The target was an Asp23/Gls24 family envelope stress response protein from an unclassified Curtobacterium, or possibly one domain of it: MAHPDPRLRLALTEAAVRGLVRRAGDTMGGVVMGRCVLAGDLEQPGATVRIDVTAGLAYGEPAEPTAERLRRTVTETVQRHTGLVVEAVDVRFDDVYLP

The starting binder was an antibody Fv: VH: EVKLHQSGAELVNPGASVKISCKAPGYTSINVILEWVKQRPGHGLEWIGEIDVTTGYINYNEKFKDKATFTADTSSNTAYMQLSSLTSDDSAVYYCAKGIRLYWGQGTTVTVSS VL: DIELTQSPSSMYASLGERVTITCKASQDIEGFLNWFQQKPGKSPKTLIYHADKLKDGVPSRFSGSGSGQDYSLIISSLEFEDMGIYYCLQSLGAHFTFGGGTKLELK

Co-folded model of the target and the binder:
Amino acid sequence: MAHPDPRLRLALTEAAVRGLVRRAGDTMGGVVMGRCVLAGDLEQPGATVRIDVTAGLAYGEPAEPTAERLRRTVTETVQRHTGLVVEAVDVRFDDVYLP
Amino acid sequence: EVKLHQSGAELVNPGASVKISCKAPGYTSINVILEWVKQRPGHGLEWIGEIDVTTGYINYNEKFKDKATFTADTSSNTAYMQLSSLTSDDSAVYYCAKGIRLYWGQGTTVTVSS
Amino acid sequence: DIELTQSPSSMYASLGERVTITCKASQDIEGFLNWFQQKPGKSPKTLIYHADKLKDGVPSRFSGSGSGQDYSLIISSLEFEDMGIYYCLQSLGAHFTFGGGTKLELK
């Protein structure tokens, strides 16, 4: 039976980080998460990462406030769960959908 | 409803250049990001790259960086792709596509004559 | 680059038959997979986005499933108008890549 050592951390992958980004957006609502591009060395503890996200915006949602909310939510979620430093989250809405 | 309108078919000489266009609708405060795709019989589909007409951001597929040049006119929500130094390998149908759900344009056939 | 392998490359099926086409990615693409249909001489038409979401206006006999590296397009009851070539496309990262296509022909 494996006992987690408090000093051991799960290996951090791009897929794990993208999963957190997608979950942040899905939980927030008002968006459909699209392509996510990461820049940074995720293998280094405390590394910085830049996150570029494309998303669909629900019809009736205000674009600028929703983008700001998404940037904040993604930053908080990624930093809390990974210990990475999120340098920037760039959000581009390229679709408008009916919820 | 998203409607992408591409420019008409082109018949061009080897060594020349051609510029094709893709016009999209836009909403205030959202981005117009257009993907360019090449289709040749027997070679499948290849992504050439993308341009954000709203911001000017460009991302090329490395294979096409010396062949294709993207520009845009933000005021008309129109993206342009220039193909240079044309050869018979450039004869293809070129599509633009937009959005997460991928709305496709009607295609522009480029034929490089002998 | 993420490679997408479609199977089969071509197939024959009868009207009313259930058809399944598969797409295997060289790595986990996290559900960022689209399916589109191209009929002879026509532009592509997206059927499914994000692995299992039906695009507006697409008949409900089309569905998608899968996760990780393995994805499927399903036509529950084949219609005459479903003839054509079906492609998968992944949109996970910085580059789009396409499957090689599956040509669907009626018996």
């Amino acid at each position: 039976m494996a006992h987690p050592d408090p000093r051991l951390r799960l290996a951090l992958t791009e897929a794990a980080v993208r999963g957190l980004v997608r979950r942040a957006g899905d939980t927030m609502g008002g968006v459909v998460m699209g392509r996510c591009v990461l820049a940074g060395d995720l293998e280094q503890p405390g590394a910085t990462v830049r996150i570029d996200v494309t998303a669909g915006l629900a019809y009736g949602e205000p674009a600028e406030p929703t983008a700001e909310r998404l940037r904040r939510t993604v930053t908080e979620t990624v930093q809390r769960h990974t210990g990475l430093v999120v340098e920037a989250v760039d959000v581009r809405f390229d679709d408008v959908y009916l919820p | 409803e998203v409607k992408l309108h591409q420019s008409g078919a082109e018949l061009v000489n080897p060594g020349a250049s051609v510029k094709i266009s893709c016009k999209a609708p836009g909403y205030t405060s959202i981005n117009v990001i257009l993907e360019w795709v090449k289709q040749r019989p027997g070679h499948g589909l290849e992504w050439i790259g993308e341009i954000d007409v709203t911001t000017g951001y460009i991302n090329y597929n490395e294979k096409f960086k010396d062949k294709a040049t993207f520009t845009a006119d933000t005021s008309s929500n129109t993206a342009y792709m220039q193909l240079s130094s044309l050869t018979s390998d450039d004869s293809a149908v070129y599509y633009c596509a937009k959005g997460i759900r991928l709305y496709w344009g009607q295609g522009t056939t480029v034929t490089v004559s002998s | 680059d993420i490679e997408l392998t479609q199977s089969p490359s071509s197939m024959y099926a009868s009207l009313g038959e259930r058809v399944t086409i598969t797409c295997k990615a060289s790595q986990d693409i996290e559900g960022f997979l689209n399916w589109f249909q191209q009929k002879p001489g026509k532009s592509p038409k997206t059927l499914i986005y994000h692995a299992d979401k039906l695009k507006d206006g697409v008949p409900s006999r089309f569905s998608g499933s899968g996760s990780g590296q393995d994805y499927s397009l399903i036509i529950s009851s084949l219609e005459f108008e479903d003839m054509g070539i079906y492609y998968c496309l992944q949109s996970l990262g910085a580059h789009f890549t396409f499957g090689g296509g599956t040509k669907l022909e009626l018996k």

The site spanned helical residues A15, R18, G19, R22 and A63, strand segments V32–V37, T54–L57, R92–F93 and D95–Y97, and loop residue D94. Target residues go unprefixed, while H: and L: mark the binder's heavy and light chains, each numbered sequentially. Every structure and binding effect here was computed; none was measured.

## Candidate 1

We began with H:N31D and H:I100G. In CDR-H1, the asparagine packed against R92 and hydrogen-bonded to F93, backbone to backbone; in CDR-H3, the isoleucine lay against G34 and A55. Our model suggested that the pair severely hindered recognition. No reliable pose emerged, though removing a hydrophobic side chain was a plausible cost.

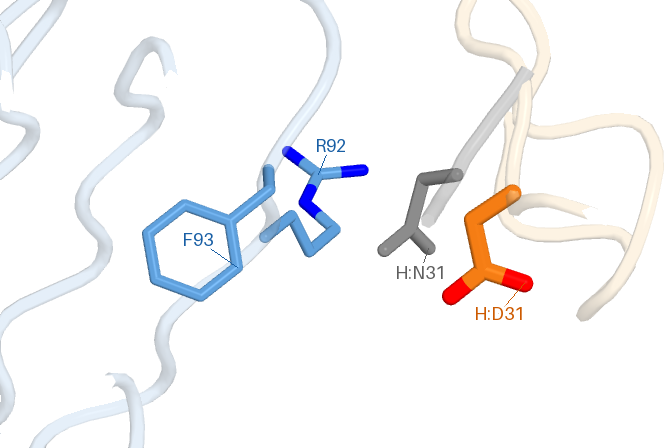
H:N31D overlaid on the earlier pose near R92 and F93, with the old side chain gray, the new one orange and target residues blue. Only one of the repeated predictions is pictured each time, with dashes for its possible hydrogen bonds; only those that persist from model to model count as bonds in the text.

## Candidate 2

H:D52S replaced a CDR-H2 salt bridge partner of R92, and L:A94G trimmed a CDR-L3 residue that grazed R35 and V37. The predicted interaction suffered badly. The binder could not be placed confidently; the missing charge may have mattered.

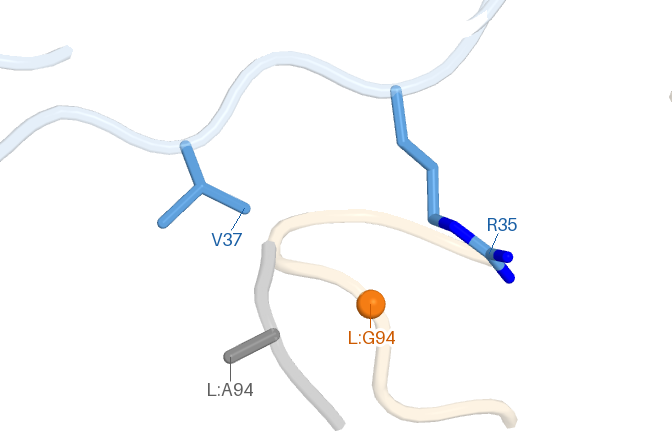
L:A94G with R35 and V37.

## Candidate 3

H:Y57W enlarged a CDR-H2 ring resting on R92, while H:G99A added a methyl where CDR-H3 brushed D94. Under this variant, interaction was predicted to be strongly disfavoured. With no dependable pose, crowding at either position remained a guess.

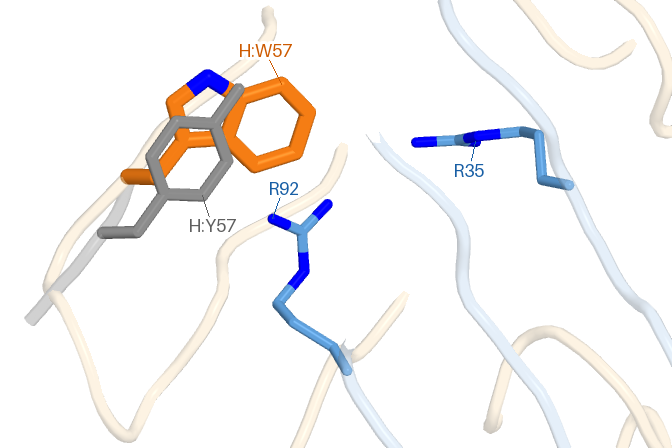
H:Y57W with R35 and R92.

## Candidate 4

L:L92G and L:A94R both altered CDR-L3, where the leucine packed on R18 and the alanine skimmed R35 and V37. In this variant, predicted recognition improved over the starting design, and both mutations were kept.

L:G92 formed a backbone hydrogen bond with C36, perhaps because shedding the side chain let the loop approach that strand. L:R94 only brushed R35, V37 and L38. Elsewhere, L:H50 engaged R22 and the M33 backbone, L:E30 gained G19 but lost its R18 salt bridge, and H:Y57 left R92.

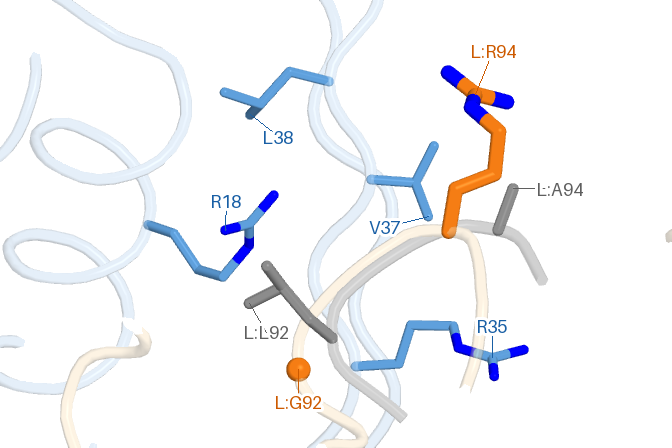
L:L92G and L:A94R with R18, R35, V37 and L38.

## Candidate 5

H:N31D returned, at the contact with R92 and F93, alongside H:R101V. That CDR-H3 arginine paired with D95, hydrogen-bonded to the V96 backbone and packed on Y97. All told, the variant was predicted to bind far more weakly than the best design so far. No credible pose appeared. Valine could supply neither arginine's charge nor its reach, but H:N31D remained a suspect too.

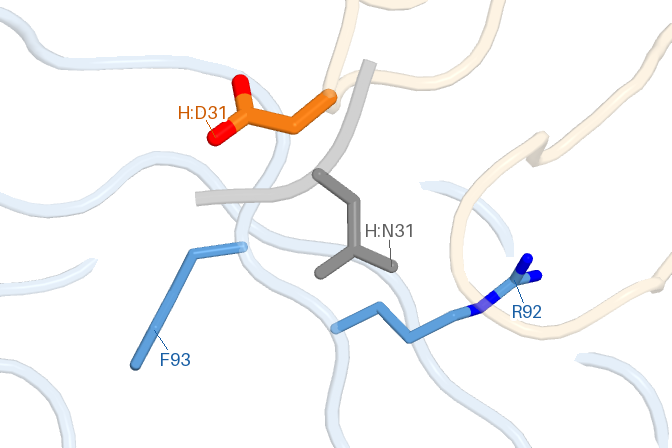
H:N31D overlaid on the earlier pose, with R92 and F93.

## Candidate 6

H:I100Y changed a residue nestled against V32, G34, T54 and A55, and L:F96D replaced a CDR-L3 ring lying on R35. Carrying both, the binder formed a much weaker predicted interaction. Its placement was uncertain. Tyrosine may have been too bulky, or aspartate a poor substitute for aromatic packing, even beside an arginine.

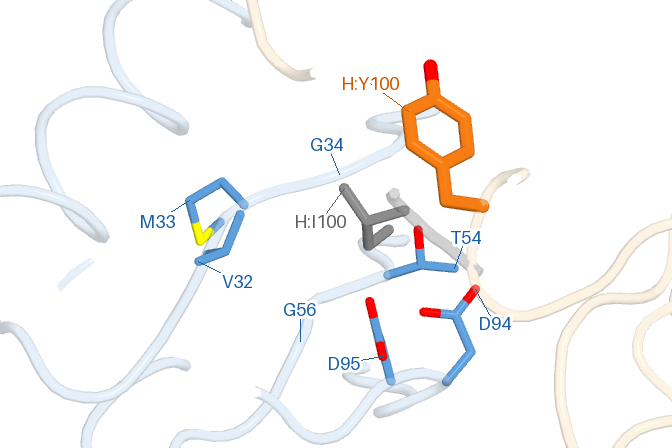
H:I100Y overlaid on the earlier pose, with V32, G34, T54 and D95.

## Candidate 7

L:E30D shortened a CDR-L1 residue that packed on A15 and G19 and hydrogen-bonded through its backbone to R22. Our model suggested that this hindered recognition. The hydrogen bond survived, but the helix packing vanished, probably because aspartate offered less nonpolar surface. The L:H50–R22 and H:R101–Y97 contacts also went, although H:Y57 regained R92.

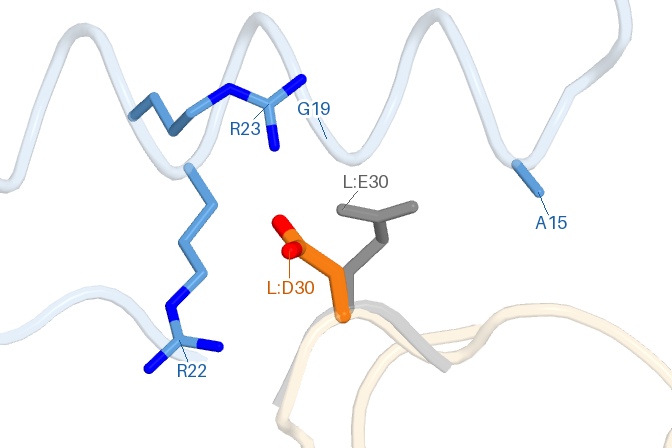
L:E30D with A15, G19, R22 and R23.

## Candidate 8

L:Y49F removed the hydroxyl from a framework residue touching V32, and L:G92M added a side chain at the backbone bond to C36. The modelled interaction suffered greatly.

L:F49 made no lasting contact, and L:M92 merely grazed R18 and R35, without the C36 bond. As with the original leucine, bulk may have held the loop away. L:E30 gained salt bridges to R18 and R22, evidently not enough to compensate.

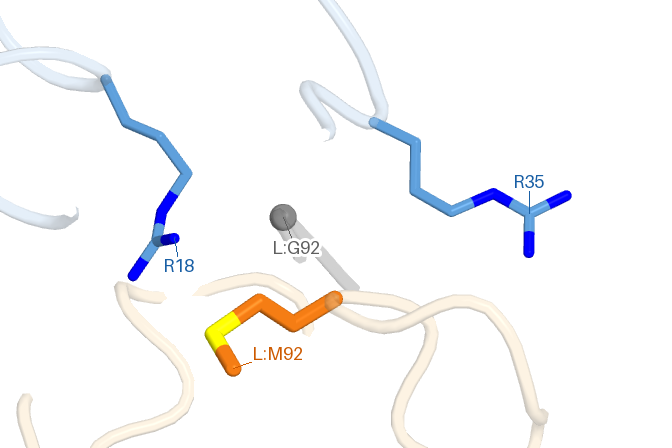
L:G92M with R18 and R35.

## Candidate 9

L:E30T revisited the glutamate contacting A15, G19 and R22. Under this variant, interaction was predicted to be essentially unaffected, and the glutamate stayed. Threonine preserved both the packing and the backbone bond. Set beside aspartate, this suggested that nonpolar contact with the helix mattered more than negative charge.

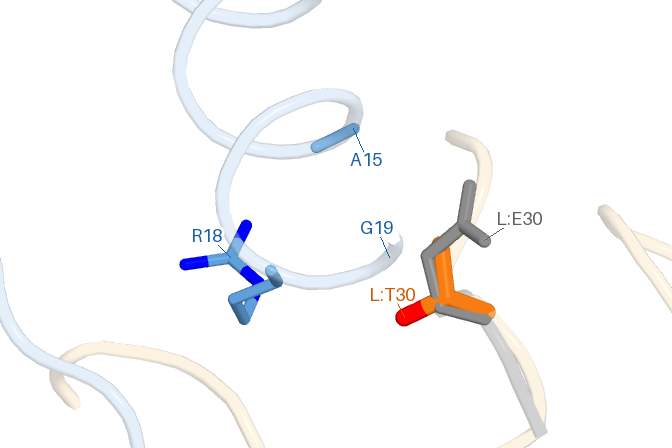
L:E30T with A15, R18 and G19.

## Candidate 10

H:N31H put a ring at the contact with R92 and F93, while H:G99D introduced an acid at the glycine skimming D94. In this variant, predicted recognition was far poorer than in the best design so far. No trustworthy pose resulted. Repulsion from D94 was plausible, but could not be separated from the histidine's effect.

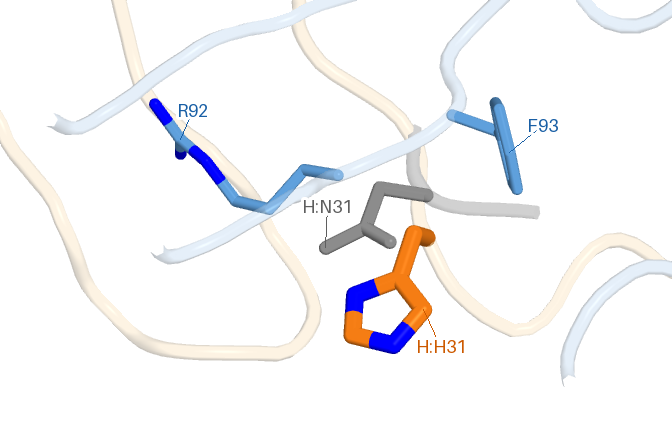
H:N31H overlaid on the earlier pose, with R92 and F93.

## Candidate 11

H:T55D changed a CDR-H2 residue with no stable target contact, and L:F32T shrank a CDR-L1 ring that packed on R18, R22 and G34. All told, the variant was predicted to bind more strongly, and both mutations were carried forward.

H:D55 formed a salt bridge with R92, while L:T32 retained R22 and G34. H:N31 gained packing and another hydrogen bond with F93, and H:S29 reached D94, although some contacts with G34 and R22 lapsed elsewhere. An extra acid plausibly suited R92, but the smaller threonine might also have helped the binder settle.

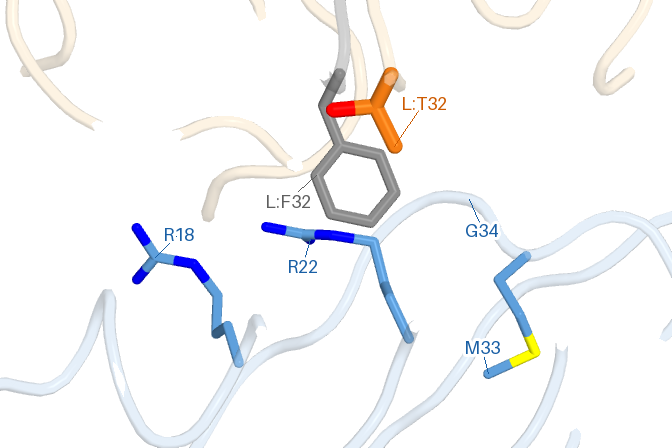
L:F32T with R18, R22, M33 and G34.

## Candidate 12

H:N59Y replaced a CDR-H2 asparagine that only brushed R35. Carrying it, the binder formed a stronger predicted interaction than the best design so far, so the tyrosine was kept. It made no persistent target contact, and L:R94 now sat near the like-charged R35. These contacts did not explain the gain.

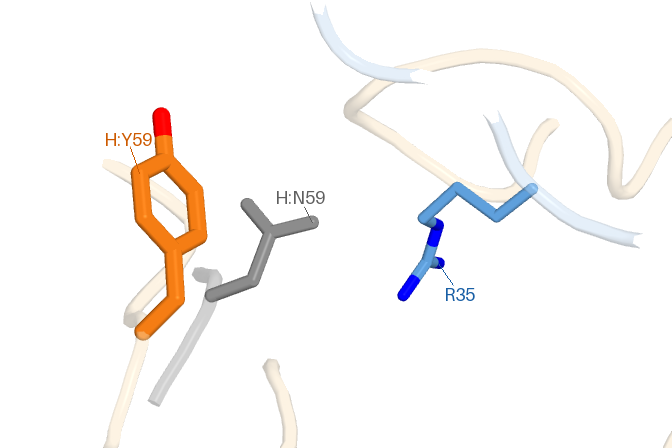
H:N59Y with R35.

## Candidate 13

H:D52Q neutralised a salt bridge partner of R92, and H:I100L reshaped a residue now packing on A55 and D95. Our model suggested that the pair greatly hindered recognition.

H:Q52 kept a hydrogen bond to R92. H:L100 traded A55 for V32, still packed on D95 and added a backbone bond to it. As with serine earlier, lost charge at H:52 was a likely cost, though neither mutation was tested alone.

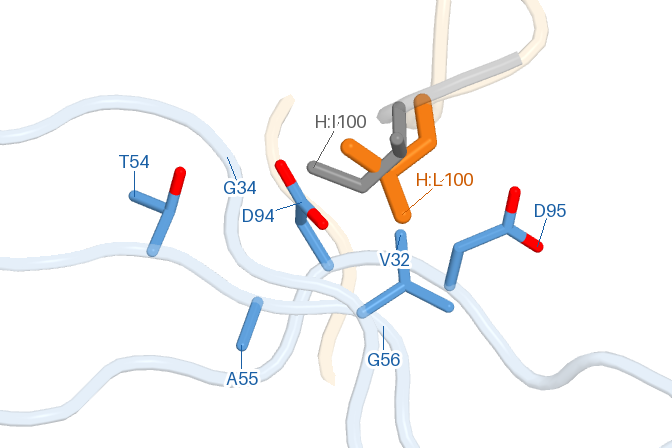
H:I100L with V32, A55 and D95.

## Candidate 14

H:I30L altered a CDR-H1 residue packed against A63 and F93. The predicted interaction was about the same, and isoleucine was retained. Leucine held F93 but lost A63, suggesting that the aromatic contact was the more important one.

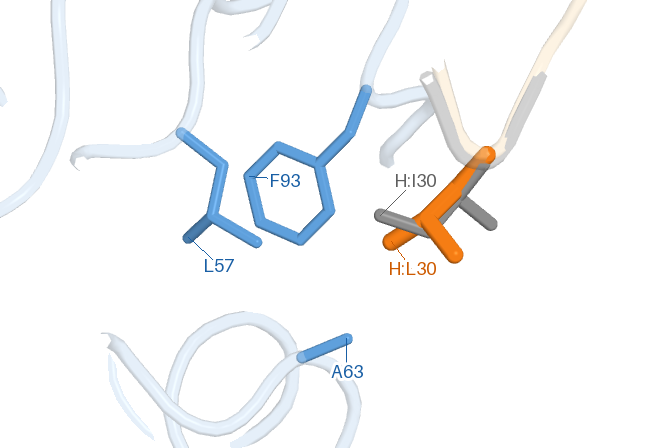
H:I30L with L57, A63 and F93.

## Candidate 15

H:G99D was tried again, at a glycine now grazing D94 and D95, with L:T32F restoring the ring where threonine touched R22. Under this variant, interaction was predicted to be heavily disfavoured. No pose was convincing. Every replacement of H:G99 had ended this way, hinting at limited room, although each came with another mutation.

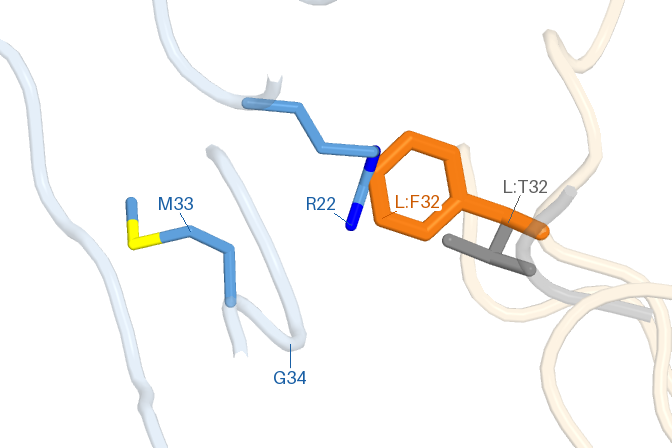
L:T32F overlaid on the earlier pose, with R22, M33 and G34.

## Candidate 16

L:R94A reverted the arginine that packed on V37 and sat close to R35. In this variant, predicted recognition was much poorer than in the best design so far.

The pose shifted, and L:A94 hydrogen-bonded through its backbone to R23. H:E35 lost its salt bridge to R35, and H:I100 its packing on D95. Despite the neighbouring positive charge, the long arginine side chain apparently helped hold the binder in register.

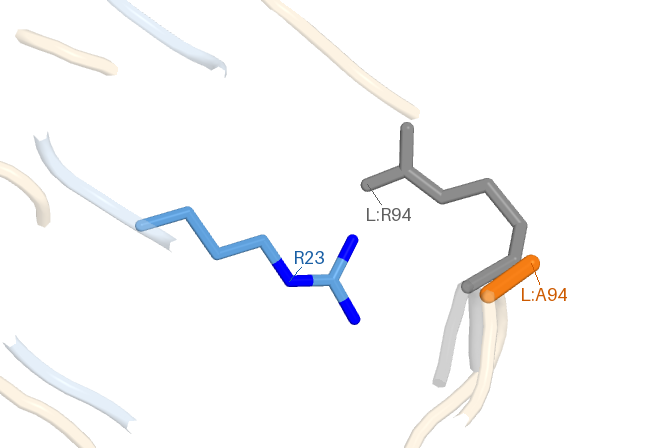
L:R94A with R23, the old binder overlaid on the new pose.

## Candidate 17

H:N31I replaced the asparagine that packed on R92 and F93 and hydrogen-bonded to the F93 backbone; L:T32L enlarged the residue touching R22. All told, the variant was predicted to bind far more weakly.

L:L32 touched R22 and G34, but H:I31 kept only packing on F93. The H:I30–F93, H:E35–R35 and L:Q27–R18 contacts disappeared too. Losing the hydrogen bonds to F93 may have unseated CDR-H1.

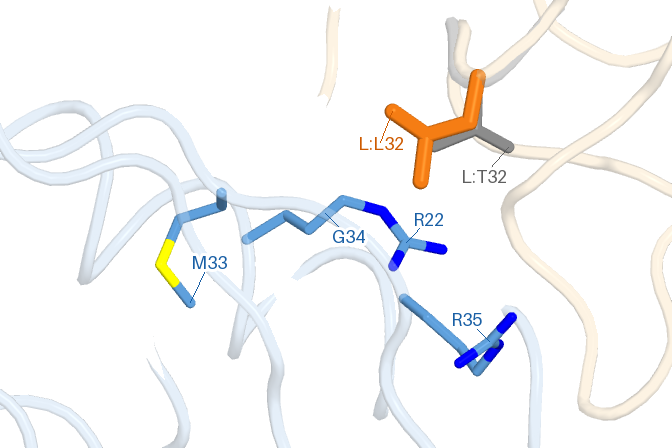
L:T32L with R22, M33, G34 and R35.

## Candidate 18

H:N31M changed that same asparagine at R92 and F93, while H:E50Y replaced a CDR-H2 salt bridge partner of R35. Carrying both, the binder formed a far weaker predicted interaction.

H:Y50 packed on R35 but could not pair with its charge. H:M31 held no steady contact, and neighbouring H:I30 and H:I33 lost their packing. Either mutation could have removed an anchor.

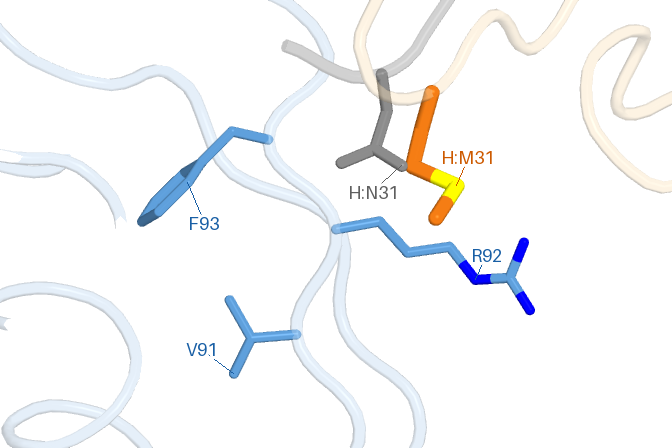
H:N31M with V91, R92 and F93.

## What the predictions favoured

The overall best was candidate 12, carrying H:T55D, H:N59Y, L:F32T, L:L92G and L:A94R. Its interface was modelled with confidence, and it was predicted to bind far better than the starting design: VH: EVKLHQSGAELVNPGASVKISCKAPGYTSINVILEWVKQRPGHGLEWIGEIDVTDGYIYYNEKFKDKATFTADTSSNTAYMQLSSLTSDDSAVYYCAKGIRLYWGQGTTVTVSS VL: DIELTQSPSSMYASLGERVTITCKASQDIEGTLNWFQQKPGKSPKTLIYHADKLKDGVPSRFSGSGSGQDYSLIISSLEFEDMGIYYCLQSGGRHFTFGGGTKLELK

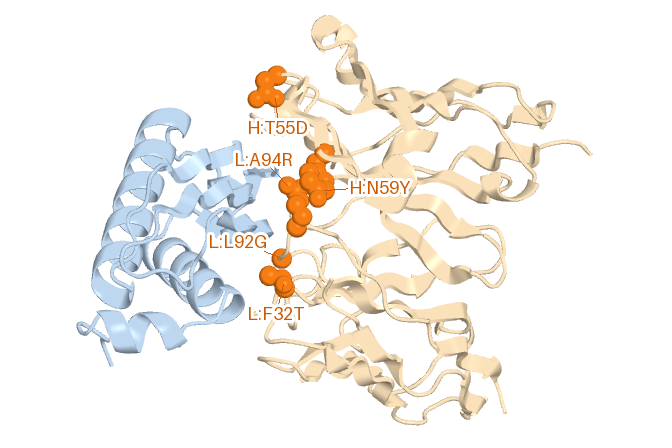
The final complex, with the target pale blue, the binder pale orange and side chains differing from the start as orange spheres.

The predictions favoured complementing the target's strand charges: H:D52 and H:D55 at R92, H:E35 and H:E50 at R35, and H:R101 at D95. They also favoured hydrogen bonds to its backbone, from asparagine at H:31 to F93 and from glycine at L:92 to C36.

Packing came from H:I100 on A55 and D95, L:F96 on R35, and isoleucine or leucine at H:30 on F93. Against the helix, L:30 accepted glutamate or threonine, and threonine served at L:32. Arginine at L:94 and tyrosine at H:59 were each supported by a single mutation, the latter for unclear reasons.

The clearest things to avoid were alanine at L:94 in the final design and aspartate at L:30. On the less certain evidence of paired mutations, the predictions also discouraged replacing H:N31, H:G99 or H:I100, adding bulk at L:92, or neutralising the charged anchors.